The surface covered by the binder was a patch of helix, strand and loop on a DUF559 domain-containing protein from Gloeocapsopsis. It was largely polar, with lysine and arginine among its side chains. Nothing here was measured: both the structures and the effects on binding were computed predictions.

The target sequence: MPALSDTYSTNIQHILSDALTSAGIEHIQNHCLDGYHFNFAFPGHKLIVEVDSNKYSGNLYKKAEQKADDQQRDARLNQLGYQVIRYSNQAVKNSTKGVVLSIQRHLLACQAQKTK

The starting binder, a 93-residue minibinder: SQMIQDMAYELKGHIYTMHDNVDGDDDASKEDKRLAKKALDAVKKLVAGKATAQYLEPILKKLAKSSYKMVRNSAKKLLAANQAIIAAEEAAN

Here is the predicted structure of the unmutated complex.
Amino acid sequence: MPALSDTYSTNIQHILSDALTSAGIEHIQNHCLDGYHFNFAFPGHKLIVEVDSNKYSGNLYKKAEQKADDQQRDARLNQLGYQVIRYSNQAVKNSTKGVVLSIQRHLLACQAQKTK
Amino acid sequence: SQMIQDMAYELKGHIYTMHDNVDGDDDASKEDKRLAKKALDAVKKLVAGKATAQYLEPILKKLAKSSYKMVRNSAKKLLAANQAIIAAEEAAN
Repeated sequence: MPALSDTYSTNIQHILSDALTSAGIEHIQNHCLDGYHFNFAFPGHKLIVEVDSNKYSGNLYKKAEQKADDQQRDARLNQLGYQVIRYSNQAVKNSTKGVVLSIQRHLLACQAQKTK
Repeated sequence: SQMIQDMAYELKGHIYTMHDNVDGDDDASKEDKRLAKKALDAVKKLVAGKATAQYLEPILKKLAKSSYKMVRNSAKKLLAANQAIIAAEEAAN
């Protein structure tokens, strides 16, 4: 089932994609893995990055439903050897450099495990 | 040092995410929300060079004792990252 993005989420994902490109980090948006769609995947690395909108007041039910879905997806990916990292929309928007540095560190850690 | 600055920027991204999750979580206490905001403000000062990682540590220690498991577990990871910055700052001096 394809991921559905609203205009705000699309803009935030574009911010991160542009920053990753500027840092020379190859990535895939809207990656389908094991029947799930993920915001960002990284070729040759078992790393998934998700950028999630935070719930606003009055929407407890929708937030609880999203949390349960995320836990099921994460557990499945962990069984496949993937690490899943989540950032809020505000973290991507207001701390873009920190998000990119975190992703870069995780990618380097994956490479260090593969070297002899 | 650039390594310390990079660690601080990385920590800021994770604290921003913890703050947003806590702020939007009706199960989080008023105290957790207050401390998460305080942690965000403190890490912004750390990145700006207006505070040290030592300043941020007690805020994260309080969050790491939260009765709410989601906050407690997130804060323990952030505390460990902050303590790594403290150690790096001490080694650079």

The binder met the target through its first helix. Each candidate made one swap in the working design, the best so far, and was compared with it.

## Candidate 1: D20Q

With D20Q, the design was expected to be a weaker binder. The aspartate, late in the first helix, had rested against target S88 and Q90. Glutamine is longer and uncharged, but the candidate could not be placed reliably on the target, so the cause stayed unclear. D20 was retained.

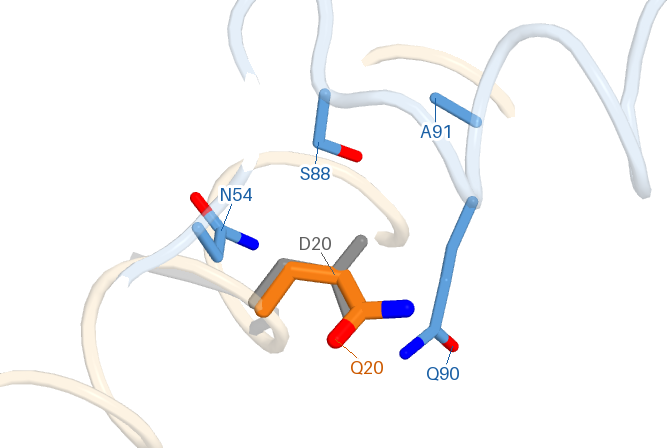
D20Q laid onto the earlier design's pose near target N54, S88, Q90 and A91, with the old side chain gray, the new one orange and target residues blue. Throughout, dashed lines are the polar contacts of just the one model drawn; a bond that most other predictions lack is treated as absent in the text.

## Candidate 2: Y16F

Y16F was expected to give a far weaker binder. The tyrosine had lain against target Q90, A91, N94 and S95, and phenylalanine left the binding arrangement uncertain. Only the hydroxyl had been removed, suggesting that a polar tip suited this mostly polar patch. The tyrosine stayed.

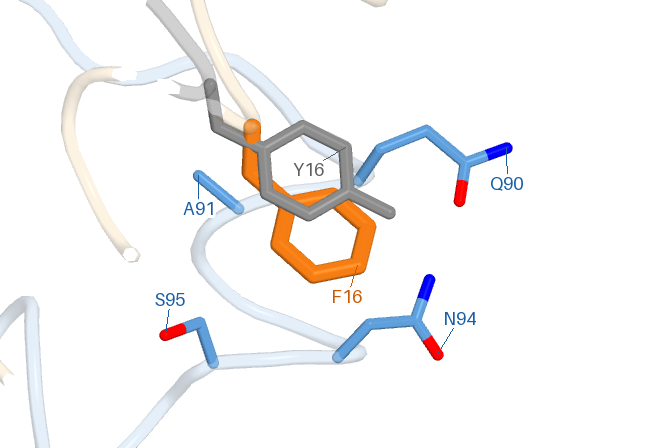
Y16F beside target Q90, A91, N94 and S95.

## Candidate 3: Y9E

The next swap, Y9E, was expected to make a stronger binder, and it entered the working design. Both side chains leaned on target K97, but glutamate set a negative charge beside that lysine, a plausible advantage even without a salt bridge. Farther along, binder N21 gained a backbone hydrogen bond with target N54.

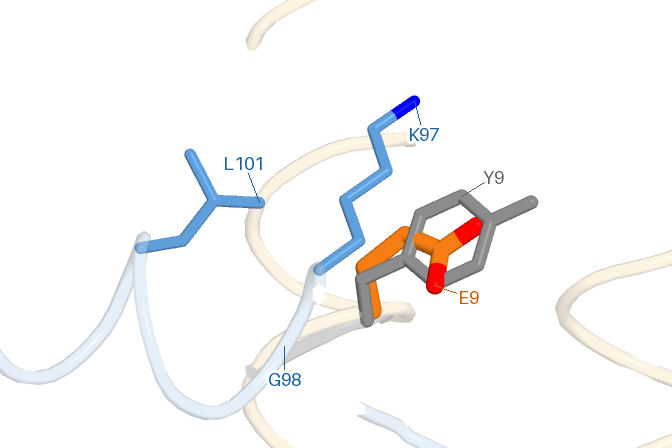
Y9E with target K97, G98 and L101.

## Candidate 4: D20K

A far weaker binder was expected from D20K. In the working design, the aspartate now hydrogen-bonded to target S88 while touching Q90. Lysine reversed the charge and added length, either of which might have hurt, and no dependable complex emerged. The swap was dropped.

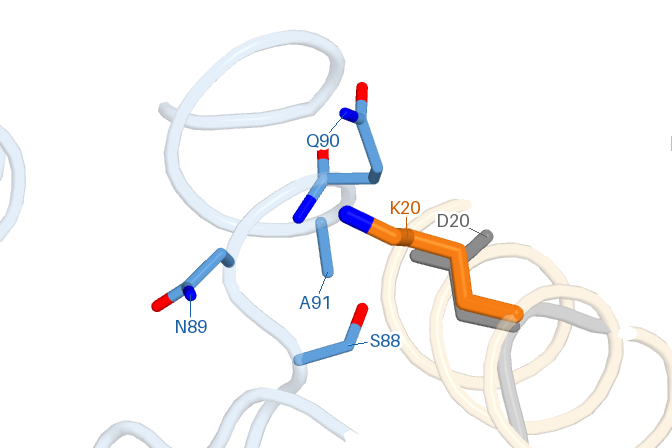
D20K laid onto the earlier design's pose near target S88, N89, Q90 and A91.

## Candidate 5: D26H

D26H was expected to bind about as well as the working design, which stood. This binder loop position only grazed the target, at S57 and G58 with aspartate and at L60 with histidine. The bond from binder N21 to target N54 disappeared at no evident cost.

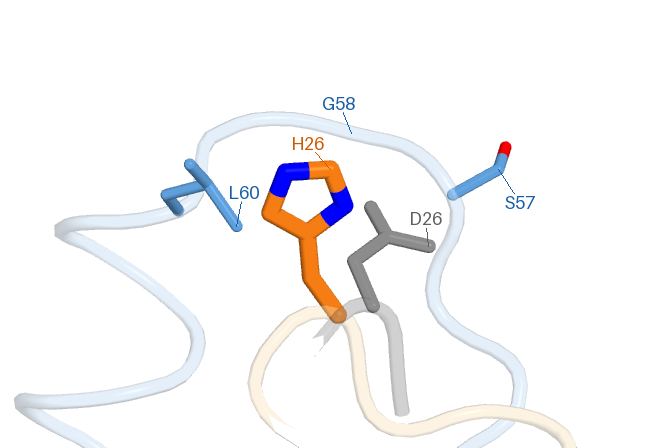
D26H near target S57, G58 and L60.

## Candidate 6: D20N

The D20N candidate was expected to be a much weaker binder and was set aside. Asparagine still touched target S88 and Q90 but lost the hydrogen bond to S88. It made a backbone hydrogen bond with target N54, while binder N21 lost its own. Since asparagine and aspartate are similar in size, bulk alone could hardly explain this position.

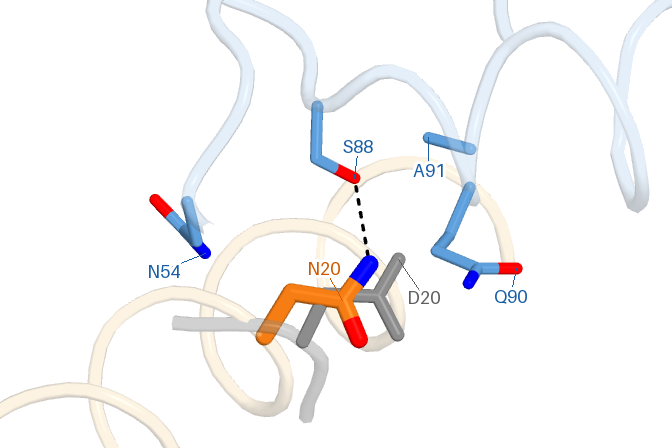
D20N among target N54, S88, Q90 and A91.

## Candidate 7: K12M

With K12M, a stronger binder was expected, and this became the working design. Methionine sat against target S95 just as lysine had, and the bond from binder N21 to target N54 was lost. The contacts did not explain the gain; perhaps it helped to remove a positive charge facing a surface with lysines of its own.

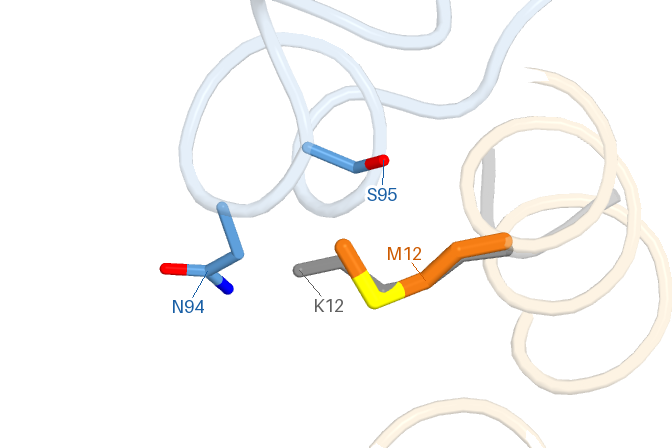
K12M next to target N94 and S95.

## Candidate 8: E9R

E9R was expected to be a weaker binder, so glutamate remained. Arginine kept the contact with target K97 but brought two positive charges close together. Repulsion was the likely cost, consistent with the earlier gain from an acid here.

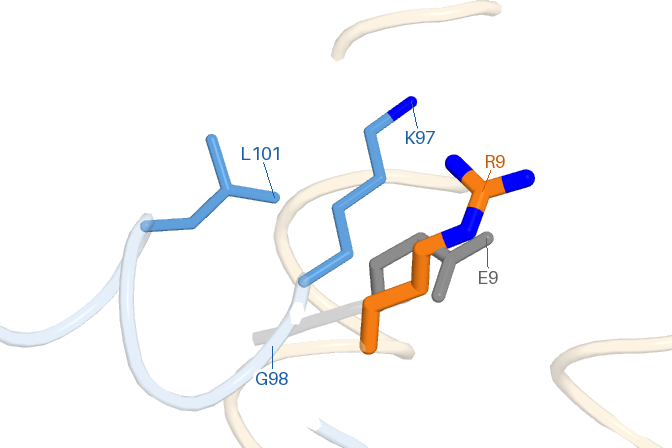
E9R with target K97, G98 and L101.

## Candidate 9: M12Q

For M12Q, the expected binding was essentially unchanged, and methionine stayed. Glutamine held the contact with target S95 and added a hydrogen bond to it, while binder D25 formed a salt bridge with target K63. These additions brought no net benefit, but a hydrophobic side chain seemed unnecessary here.

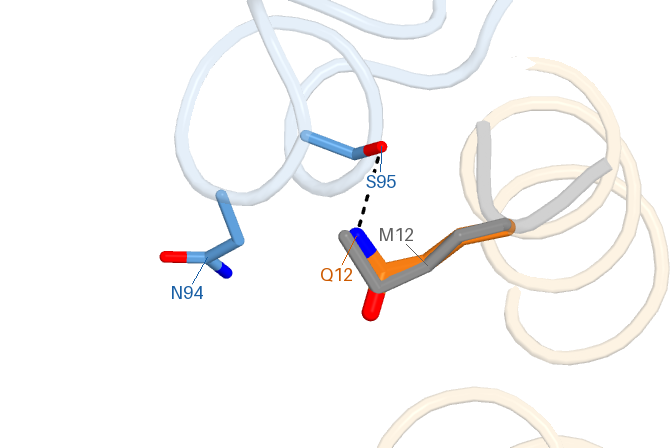
M12Q next to target N94 and S95.

## Candidate 10: M12S

M12S was expected to be neither a stronger nor a weaker binder, and was not adopted. Serine traded methionine's packing against target S95 for a hydrogen bond. Binder D6 gained a salt bridge with target K97, and binder E9 a backbone hydrogen bond with target S95. With three different neutral residues performing alike, the earlier gain probably came from losing lysine.

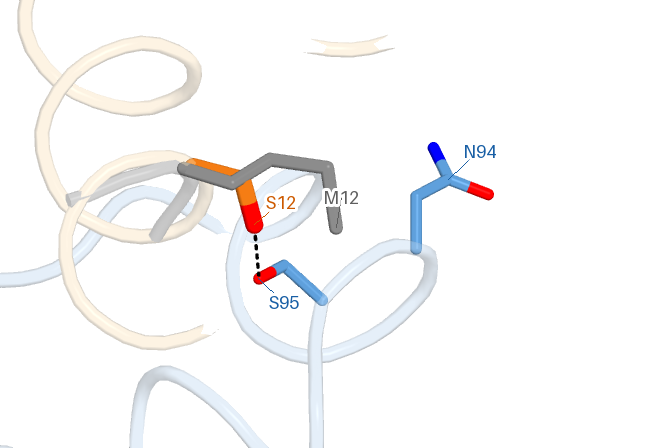
M12S next to target N94 and S95.

## Candidate 11: Y16M

Y16M produced what was expected to be a far weaker binder, and was discarded. Methionine reached the same target residues as tyrosine, Q90, A91, N94 and S95, so the contacts alone offered no explanation. A flexible chain may have been a poor substitute for a flat ring with a polar tip.

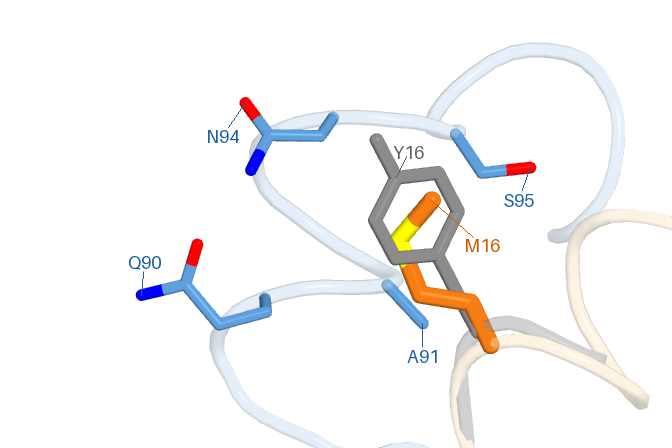
Y16M beside target Q90, A91, N94 and S95.

## Candidate 12: T52S

Little change in binding was expected from T52S, and threonine was kept. Neither residue in this binder loop made lasting contact with the target. A salt bridge appeared between binder D25 and target K63, again without apparent benefit.

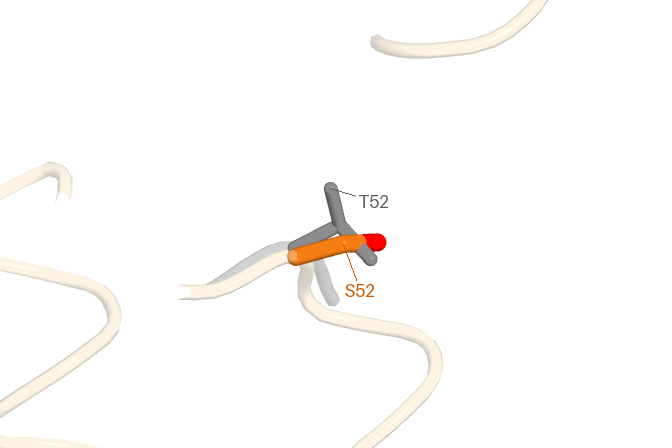
T52S, with no target residue close enough to be drawn.

## Candidate 13: E9G

The swap E9G was expected to leave a much weaker binder. Glutamate had lain against target K97; with glycine, there was no trustworthy placement. Glycine removed both charge and contact, and it also tends to loosen helices, so several losses may have combined. E9 stayed.

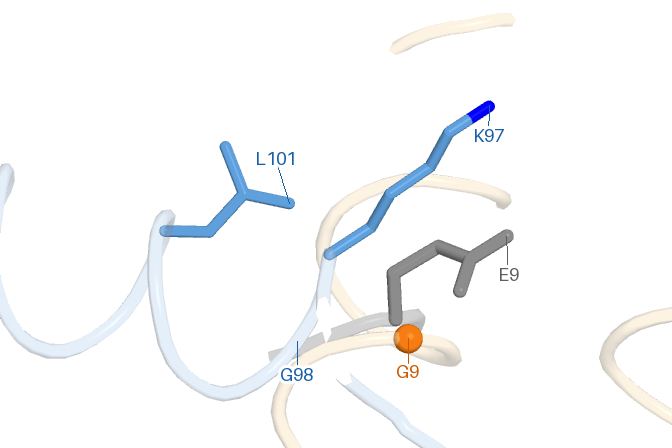
E9G with target K97, G98 and L101.

## Candidate 14: D26E

D26E was expected to be a comparable binder and was not taken forward. By now the loop aspartate had no consistent contact with the target, and the longer glutamate found none either.

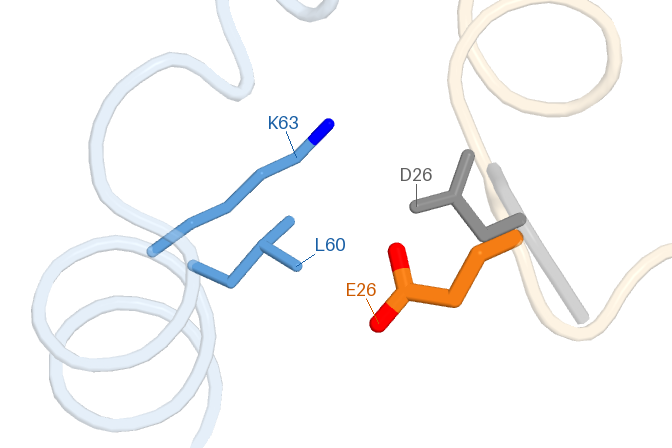
D26E near target L60 and K63.

## Candidate 15: G13A

G13A was expected to yield a stronger binder, and the working design took it up. Alanine preserved glycine's backbone hydrogen bond with target S95 and added contacts with target G98 and V99. Its methyl group probably filled a small nonpolar gap, and alanine may also have steadied the binder's helix.

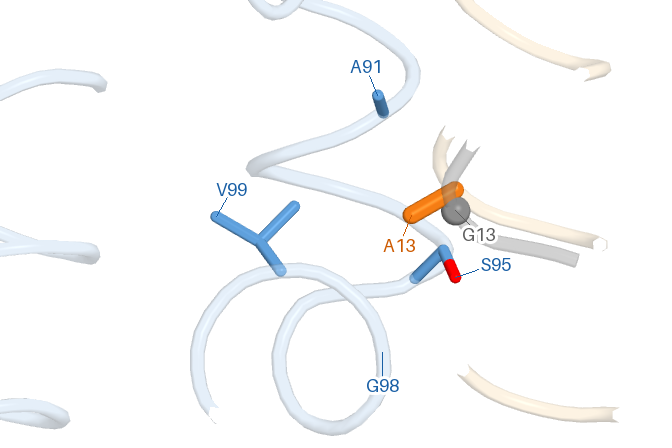
G13A facing target A91, S95, G98 and V99.

## Candidate 16: T52S

Tried with A13 in place, T52S was expected to leave binding much as it was. The loop position still made no stable contact with the target, and threonine remained.

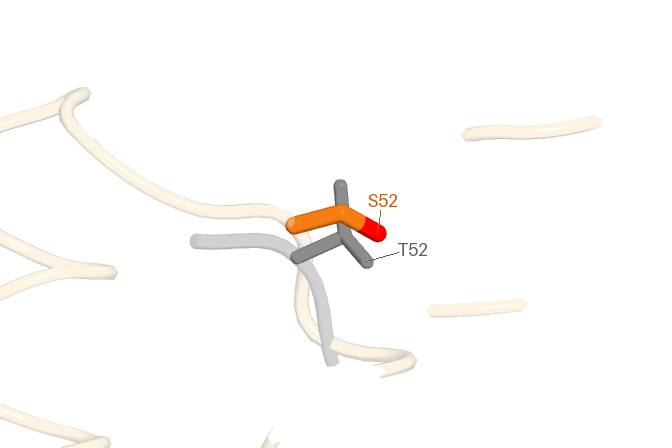
T52S, again with no target residue near enough to be drawn.

## Candidate 17: D20A

With D20A, a binder of similar strength was expected, and aspartate was kept. Alanine gave up the hydrogen bond to target S88 and only brushed N54, S88 and Q90, while binder T17 gained a hydrogen bond to target S88, possibly compensating. So the acid was dispensable, at least in this design. The site may have tolerated a nearly empty space better than a mismatched polar group.

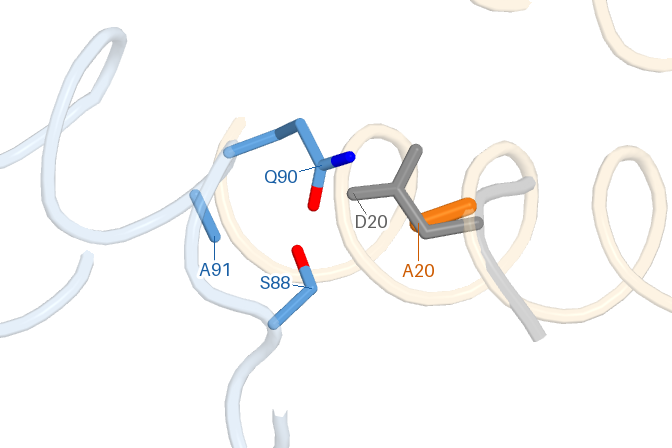
D20A near target S88, Q90 and A91.

## Candidate 18: Y16K

Y16K was expected to be a far weaker binder and went no further. Lysine touched target Q90, A91 and N94 but no longer S95, which also lost its contact with binder M12 and its backbone hydrogen bond with binder A13. A new hydrogen bond from binder Y68 to target K67 did not make up for this. The tyrosine may have helped seat this whole stretch of helix.

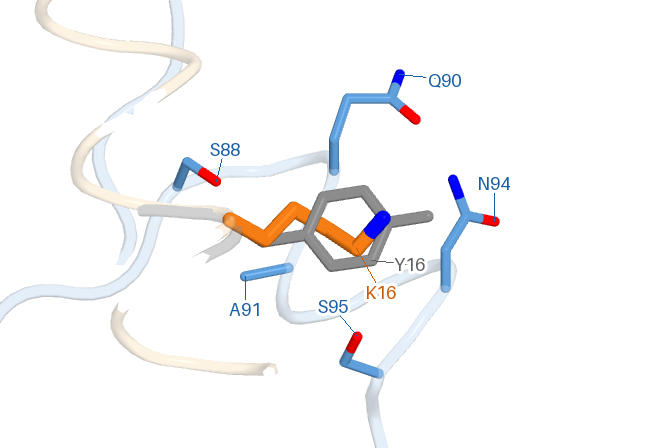
Y16K beside target S88, Q90, A91, N94 and S95.

## Candidate 19: H14N

For H14N, the expectation was an equally strong binder, more or less, and histidine stayed. It had lain against target Y87 and hydrogen-bonded to S102, whereas asparagine only skimmed both. New contacts, from binder E10 to target L101 and from binder Y68 to target K67, may have offset the loss.

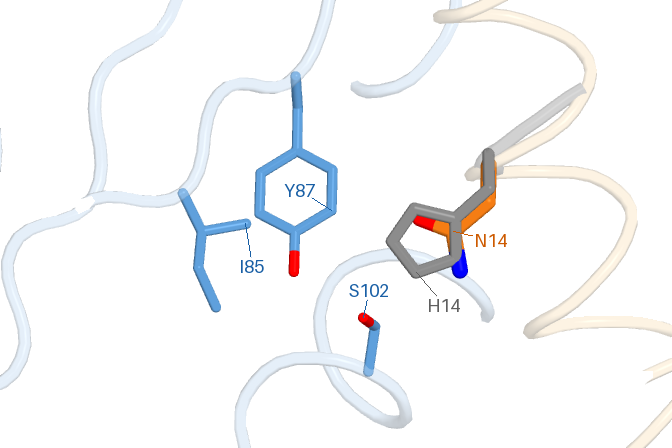
H14N near target I85, Y87 and S102.

## The resulting design

The best design overall combined Y9E/K12M/G13A. It was expected to be a far stronger binder than the start, and its interface was predicted with confidence.

Its sequence: SQMIQDMAEELMAHIYTMHDNVDGDDDASKEDKRLAKKALDAVKKLVAGKATAQYLEPILKKLAKSSYKMVRNSAKKLLAANQAIIAAEEAAN

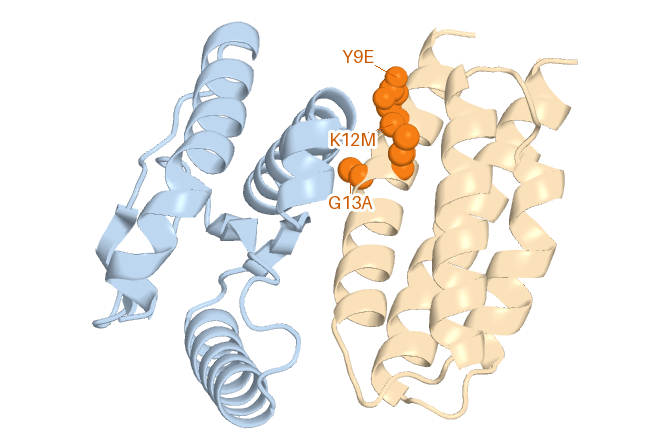
The final complex, with the target pale blue, the binder pale orange and the side chains that differ from the start shown as orange spheres.

The predictions favored one helix carrying the interface. Its most demanding position was binder 16, where tyrosine covered target Q90, A91, N94 and S95, and phenylalanine, methionine and lysine all fared far worse. They favored glutamate at binder 9 beside target K97, an uncharged residue at 12 against target S95, and alanine at 13 against target G98 and V99. At binder 20, by target S88 and Q90, aspartate or alanine served.

Binder D6 against target L101, the salt bridge from binder E10 to target R105, and binder T17 against target Y87 and S88 were present at both start and finish, though never tested by a swap. Binder 14 accepted histidine or asparagine, and the swaps at loop positions 26 and 52 made little difference.

The predictions argued against replacing binder Y16, against positive charge at 9, 12 or 20, against glycine at 9 or 13, and against either amide side chain at 20.